The binder covers a patch of helices and loops on its target, an archaeal protein of the nuclear transport factor 2 family. One helix presents an arginine and a histidine beside aliphatic side chains, a loop contributes an asparagine, a threonine and a proline, and a segment near the C-terminus adds a nonpolar run of proline, methionine and phenylalanine.

Target sequence: MTNAKDVVNGFQKALGKGDFKAARTFLDDHLKFVGPFESFDRPEPYLASLERLHHIIARVEPKKMFVDGDDVCLLYDMVTNTPAGTAFISEWHQVRGDKIAAIRVVFDPRPFVPMFNR

Starting design, a minibinder of 91 residues: MSKEERRRLLEKVIRKLEEIVKRLENKPGEEVLEALKPLLKKYWPKLNKDEKNTIIFVVLQQLNRYARRSGLMPKEELKKRAEAVFAEVAQ

This is the structural model for those sequences.
């Protein structure tokens, strides 16, 4: 039986390898994503946004994981090679069965505004 | 070039890219890409690898937003044409 922690860890591992095909397998077909700049109601546009973001990410530095049933919240630094520098990110995953059904991301968007053409 | 000077250069290029895309928001994607090309060619030799990757990200983000607003060109075609522009600029 796959628990929520394992689902989210598998997803994050696939993303860390840049393996978006593998990453897709962890996402529900009706995934809801909400972040400071973009929202998606399907996994494909969300993954496409992560592919673009991959150009500027130097590394991800994990800080803490909280698990409460099907809710998994990751706290991490996203270190970029841009003038925006490092973003401290809170990423909340809601797992349903063996798939992530929802993701909500919170971070201070102000350093990144020039790059996202808000 | 100092760290501060590099940052200001990169921010200037990003601002110029945004201005072109905004000014041409009602134009076909090919026209927008052609308008971006001279700016990219002018600054590319002055940018390091990380800065070039930042510019690639910014252009792809702006083109994605453009495609979503306009509905003009399929995302894959626009991406393919953008990649060709980056290849040309890098020569």
């Amino acid at each position: 039986m796959t628990n929520a922690k394992d689902v989210v860890n598998g997803f994050q591992k696939a993303l860390g390898k840049g393996d978006f095909k593998a990453a897709r397998t962890f996402l529900d077909d009706h995934l809801k994503f909400v972040g400071p700049f973009e929202s998606f109601d399907r996994p494909e546009p969300y993954l496409a946004s992560l592919e673009r973001l991959h150009h500027i990410i130097a590394r991800v530095e994990p800080k803490k994981m909280f698990v409460d049933g099907d809710d998994v919240c990751l706290l991490y630094d996203m270190v970029t090679n841009t003038p925006a520098g490092t973003a401290f990110i809170s990423e909340w995953h809601q797992v349903r069965g063996d798939k992530i059904a929802a993701i909500r991301v919170v971070f201070d968007p102000r350093p990144f505004v020039p790059m996202f053409n808000r | 070039m100092s760290k501060e000077e590099r940052r200001r250069l990169l921010e200037k290029v990003i601002r110029k890219l945004e201005e072109i895309v905004k000014r041409l928001e009602n134009k076909p994607g090919e026209e927008v890409l052609e308008a971006l090309k001279p700016l990219l060619k002018k600054y590319w030799p002055k940018l390091n690898k990380d800065e070039k990757n930042t510019i690639i990200f910014v252009v792809l983000q702006q083109l994605n937003r453009y495609a979503r607003r306009s509905g003009l060109m399929p995302k894959e075609e626009l991406k393919k044409r953008a990649e060709a522009v980056f290849a040309e600029v890098a020569q």

The binder's third helix makes most of the contacts, with its F57 lying against target R52, L53, I56, M115 and F116. Its first helix meets target P83 and P114. All structures and effects on binding described here are computed, not measured.

## Variant 1: Q61M

Binder Q61, on helix 3, hydrogen-bonds to target R52 and rests against F116. Replacing it with methionine is predicted to make the binder far less sticky toward the target. No reliable pose emerges, but methionine lacks the amide, so loss of the hydrogen bond is a plausible cause. The starting design stands.

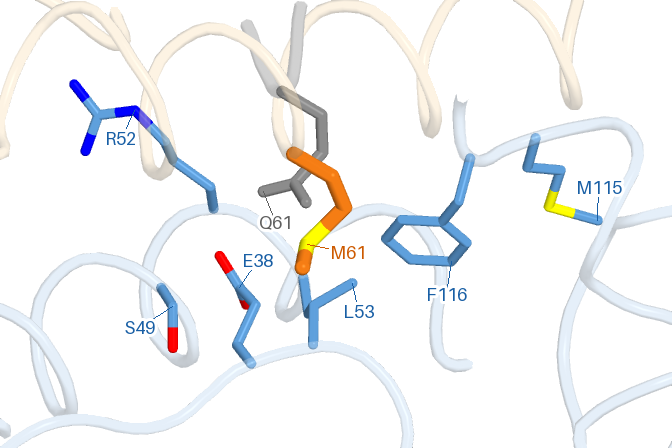
Q61M, with the old side chain gray, the new one orange, and target residues including R52 and F116 blue. Dashes in these pictures mark polar contacts in a single prediction; some don't hold up in repeat predictions, and the text doesn't count them.

## Variant 2: L10F

On helix 1, phenylalanine replaces a leucine that touches target P83. The variant is expected to associate far less readily than the starting design, and its placement on the target is uncertain. A rigid ring may fit poorly where the smaller leucine sits. L10 stays.

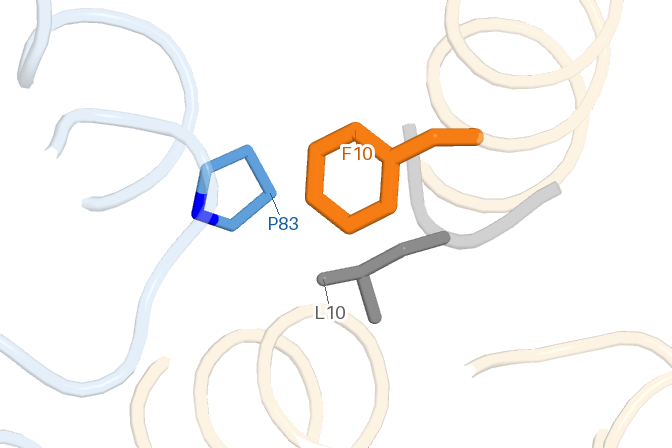
L10F beside target P83.

## Variant 3: V58A

V58A trims a helix 3 side chain that lies against target M115. Relative to the starting design, predicted binding is far worse. The complex cannot be modelled with confidence, though removing two methyl groups probably leaves a gap beside the methionine. Valine is retained.

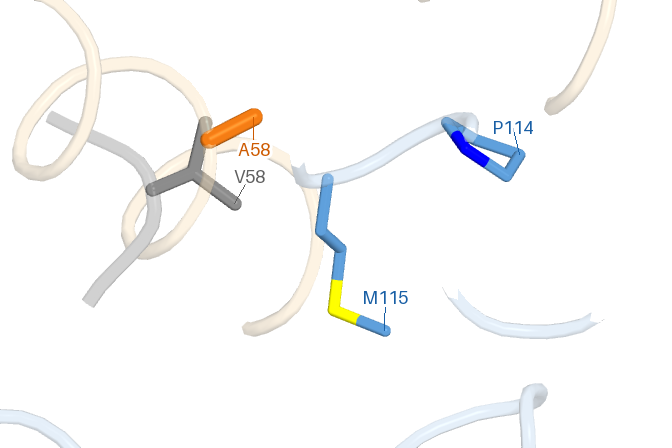
V58A near target P114 and M115.

## Variant 4: E18A

Binder E18, on helix 1, only grazes target P114 and N117. Alanine here renders the modelled binder stickier. A18 makes no lasting target contact, while binder R65 shifts its packing from target N117 to R118. These contacts do not clearly explain the gain; alanine's preference for helices may contribute. E18A is carried forward.

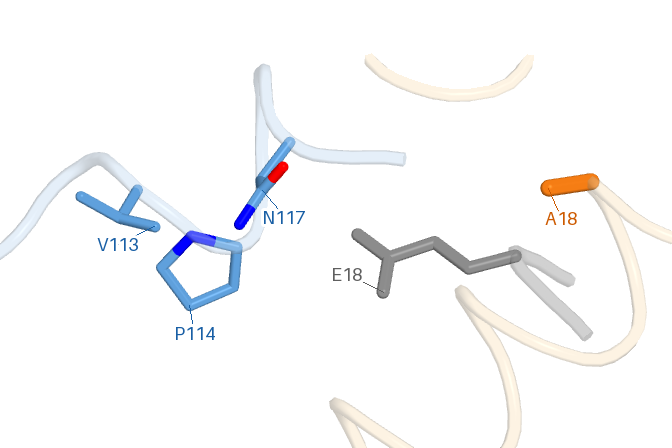
E18A with target V113, P114 and N117.

## Variant 5: Q61W

Tryptophan replaces binder Q61, the hydrogen-bond partner of target R52. The variant is computed to associate less readily than the best design so far. The indole reaches target F37, E38 and F116, but the bond to R52 is gone. Taken with Q61M, this suggests that nonpolar surface cannot make up for the polar link. Q61 stays.

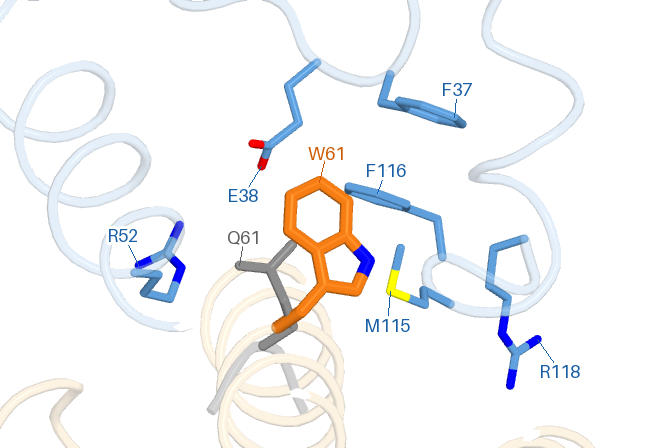
Q61W among target F37, E38, R52 and F116.

## Variant 6: I14M

I14M exchanges a branched helix 1 side chain, in contact with target P114, for a flexible, unbranched one. Relative to the best design so far, the variant is predicted to bind far worse. Without a dependable pose, the contacts offer no explanation. Isoleucine is kept.

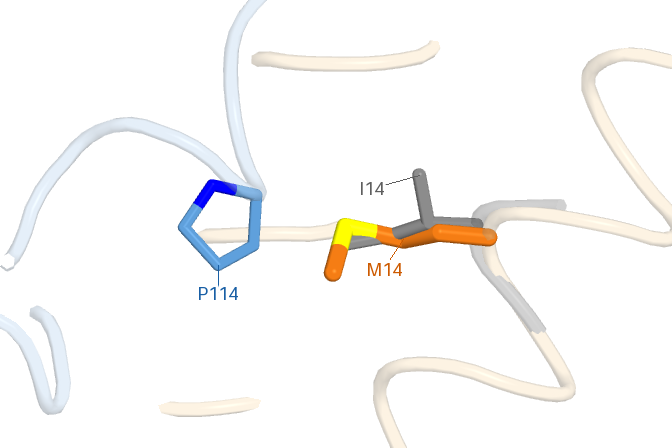
I14M next to target P114.

## Variant 7: D50G

Binder D50, on helix 3, lies against the target loop of N81, T82 and P83. Glycine in its place is expected to leave the binder less sticky. G50 only brushes these residues, so the likely cost is lost side-chain contact, perhaps compounded by glycine's tendency to loosen helices. The replacement is dropped.

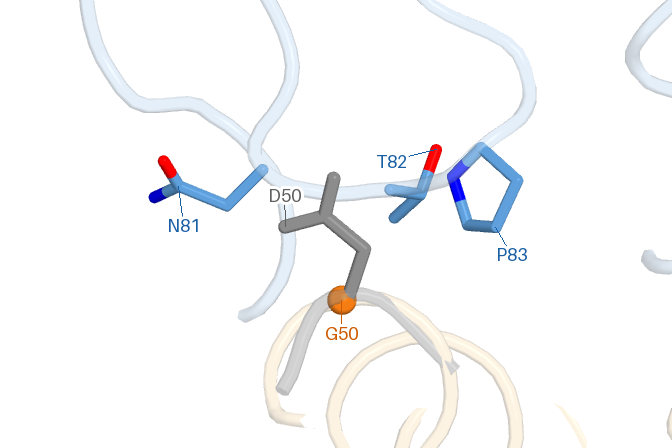
D50G at target N81, T82 and P83.

## Variant 8: R65D

Binder R65, on helix 3, leans on target R118 despite their like charges, and R65D reverses its charge. The variant is predicted to associate far less readily than the best design so far, and it adopts no convincing pose. Opposite charges attract, but aspartate may be too short to stand in for arginine here. R65 remains.

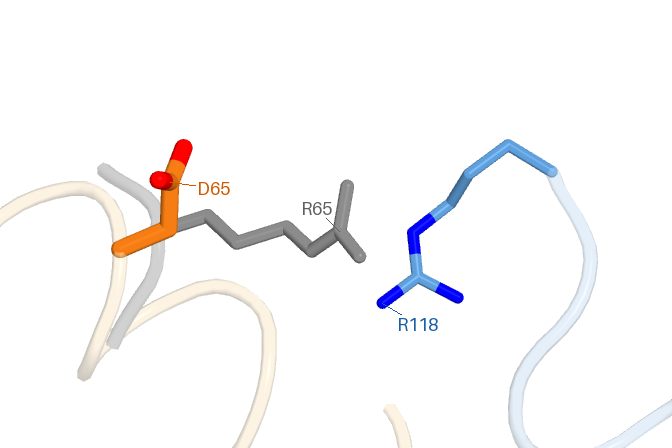
R65D laid onto the earlier design's pose, near target R118.

## Variant 9: D50N

D50N puts a neutral amide in place of the binder carboxylate beside target N81, T82 and P83. Computed binding is about the same as for the best design so far. N50 keeps the contact with N81, and binder Q61 regains target F116. The negative charge therefore seems dispensable. With no clear gain, D50 stays.

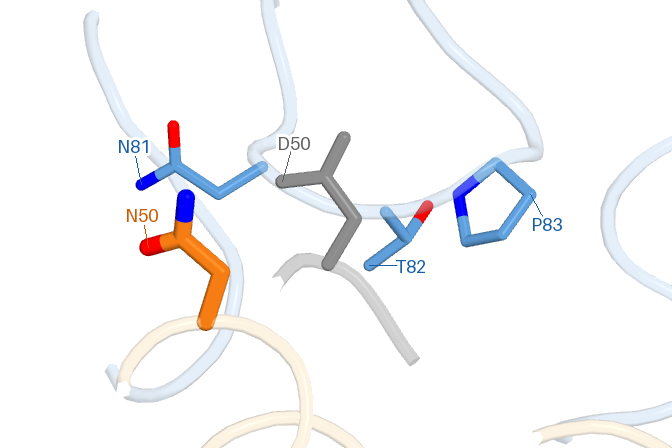
D50N alongside target N81, T82 and P83.

## Variant 10: E11Y

Binder E11, on helix 1, scarcely reaches target P114. Replacing it with tyrosine is predicted to make the binder stickier. The ring lies against target P83, P114 and M115, although binder I14 loses its packing against P114, as does binder R65 against target R118. Proline and methionine pair well with aromatic faces, which probably outweighs those losses. E11Y joins E18A.

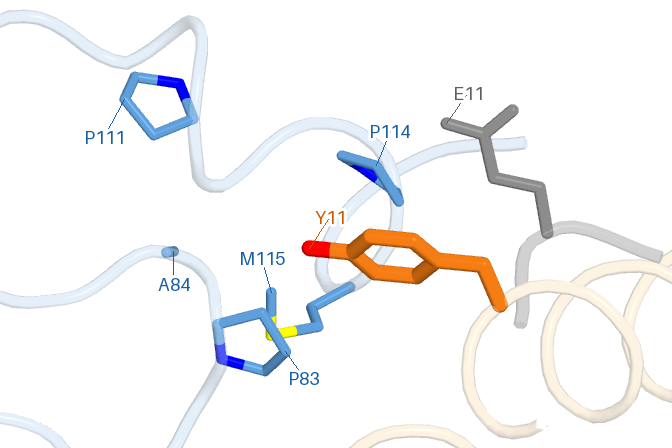
E11Y with target P83, P114, M115 and their neighbors.

## Variant 11: K75Y

On helix 4, tyrosine replaces a lysine that makes only glancing contact with target P45. The variant is expected to associate far more readily than the best design so far. Y75 settles against target R52, and binder Q61 now packs against that arginine too. Aromatic rings interact favorably with arginine's flat, charged group, so a better enclosed R52 is the likely reason. K75Y is carried forward.

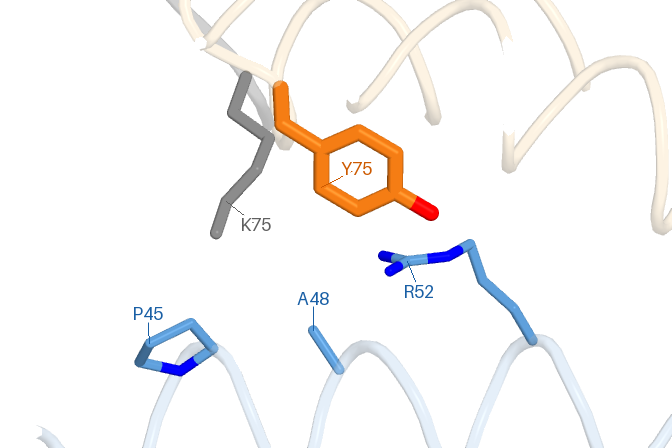
K75Y near target P45, A48 and R52.

## Variant 12: I56T

The binder's I56, on helix 3, touches target H55 and here becomes threonine. Relative to the best design so far, predicted binding is about the same. T56 still meets H55, and binder R65 gains a hydrogen bond to the backbone of target F116. The histidine apparently accepts either branched neighbor. The replacement is not kept.

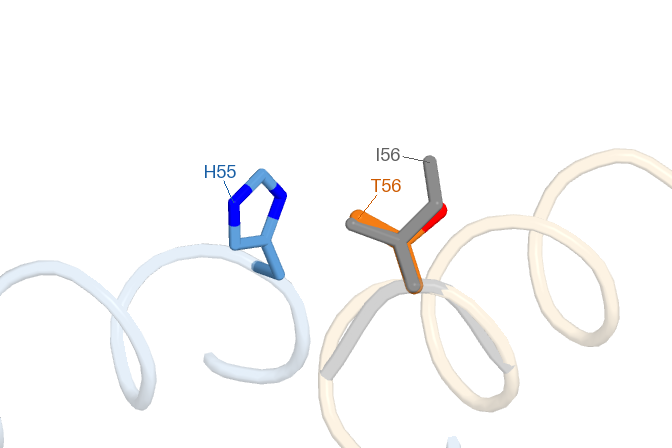
Binder I56T beside target H55.

## Variant 13: F57Y

F57Y adds a hydroxyl to the helix 3 ring nestled among target R52, L53, I56, M115 and F116. The modelled binder is about as sticky as before. Y57 loses M115 but keeps the other contacts, suggesting that the shared aromatic ring does most of the work. F57 remains.

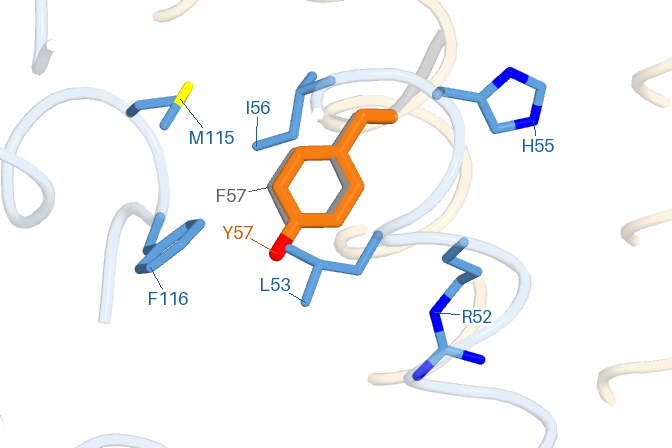
F57Y among target R52, L53, I56, M115 and F116.

## Variant 14: R7V

Valine replaces binder R7, which touches target P83 from helix 1. The variant is computed to associate about as readily as the best design so far. V7 also reaches P83, so this contact probably depends on aliphatic carbons more than on charge. R7 is retained.

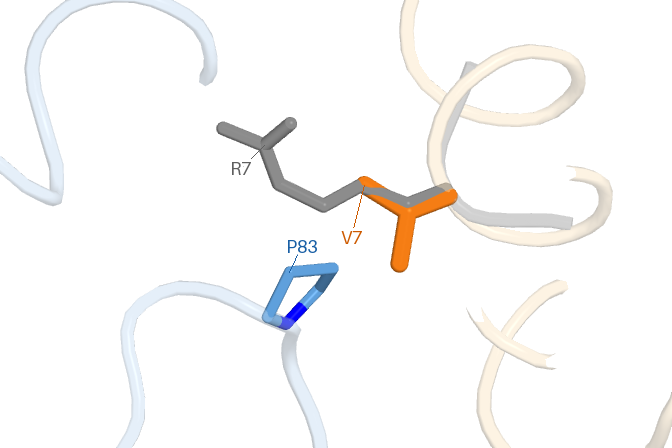
R7V next to target P83.

## Variant 15: D50S

D50S shortens the binder aspartate, which in the best design so far rests on target N81. Predicted binding is essentially unchanged, and serine preserves that contact. Since aspartate, asparagine and serine all serve where glycine falls short, a small side chain reaching N81 appears sufficient. D50 stays.

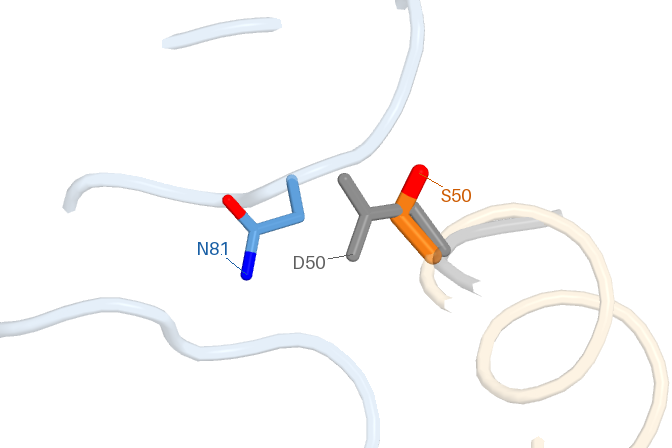
D50S beside target N81.

## Variant 16: I14Y

Binder I14 now only skims target P114 and M115. Tyrosine here is expected to leave the binder roughly as sticky as it was. Y14 packs against both residues, but binder Y11 loses M115, so gain and loss may cancel. Bulk alone seems unlikely to explain the I14M result, though that variant had E11 as its neighbor. I14 is kept.

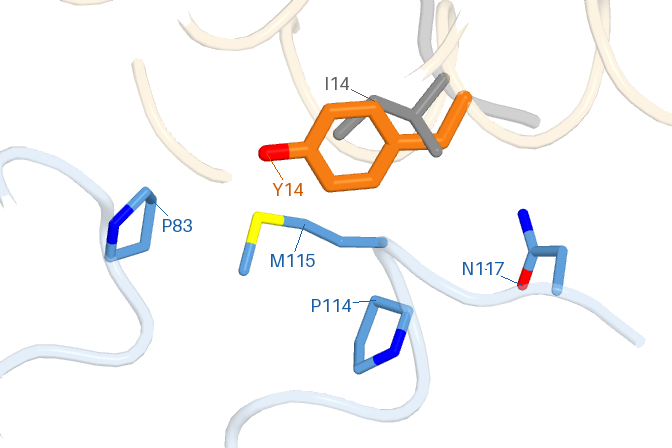
I14Y with target P83, P114, M115 and N117.

## What the target asks of a binder

The best design overall carries E11Y, E18A and K75Y. It is predicted to bind far better than the starting design, and its interface is modelled with confidence.

Final sequence: MSKEERRRLLYKVIRKLAEIVKRLENKPGEEVLEALKPLLKKYWPKLNKDEKNTIIFVVLQQLNRYARRSGLMPYEELKKRAEAVFAEVAQ

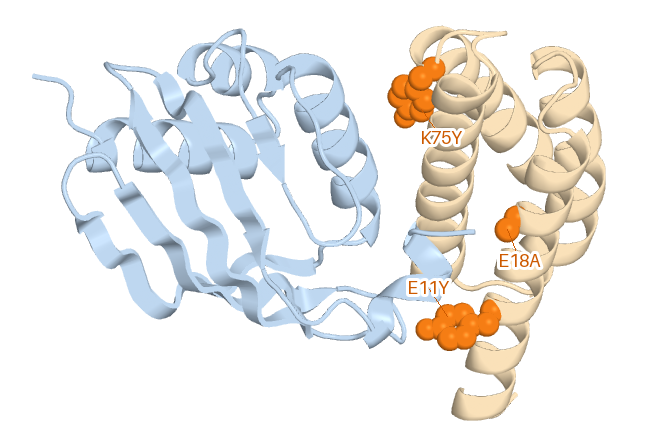
The whole final complex, with the target pale blue, the binder pale orange, and the side chains of E11Y, E18A and K75Y as orange spheres.

The predictions favor a binder that surrounds target R52, with a hydrogen-bonding glutamine at position 61, a tyrosine at 75, and L60 and N64 alongside. Binder position 57 takes an aromatic ring, phenylalanine or tyrosine, spanning target L53, I56 and F116. Target P83 and M115 call for well-fitted nonpolar surface, supplied by binder L10, Y11 and V58, with T54 also in contact. In the final model, binder R65 hydrogen-bonds to the backbone of target R118, and binder K79, which no variant tests, forms a salt bridge with target E51.

Elsewhere on the binder, the predictions allow arginine or valine at 7, isoleucine or tyrosine at 14, a small polar residue at 50, and isoleucine or threonine at 56, and they prefer alanine to glutamate at 18. They argue against trading the amide at 61 for methionine or tryptophan, enlarging L10 to phenylalanine, shrinking V58 to alanine, or placing methionine at 14, glycine at 50 or aspartate at 65.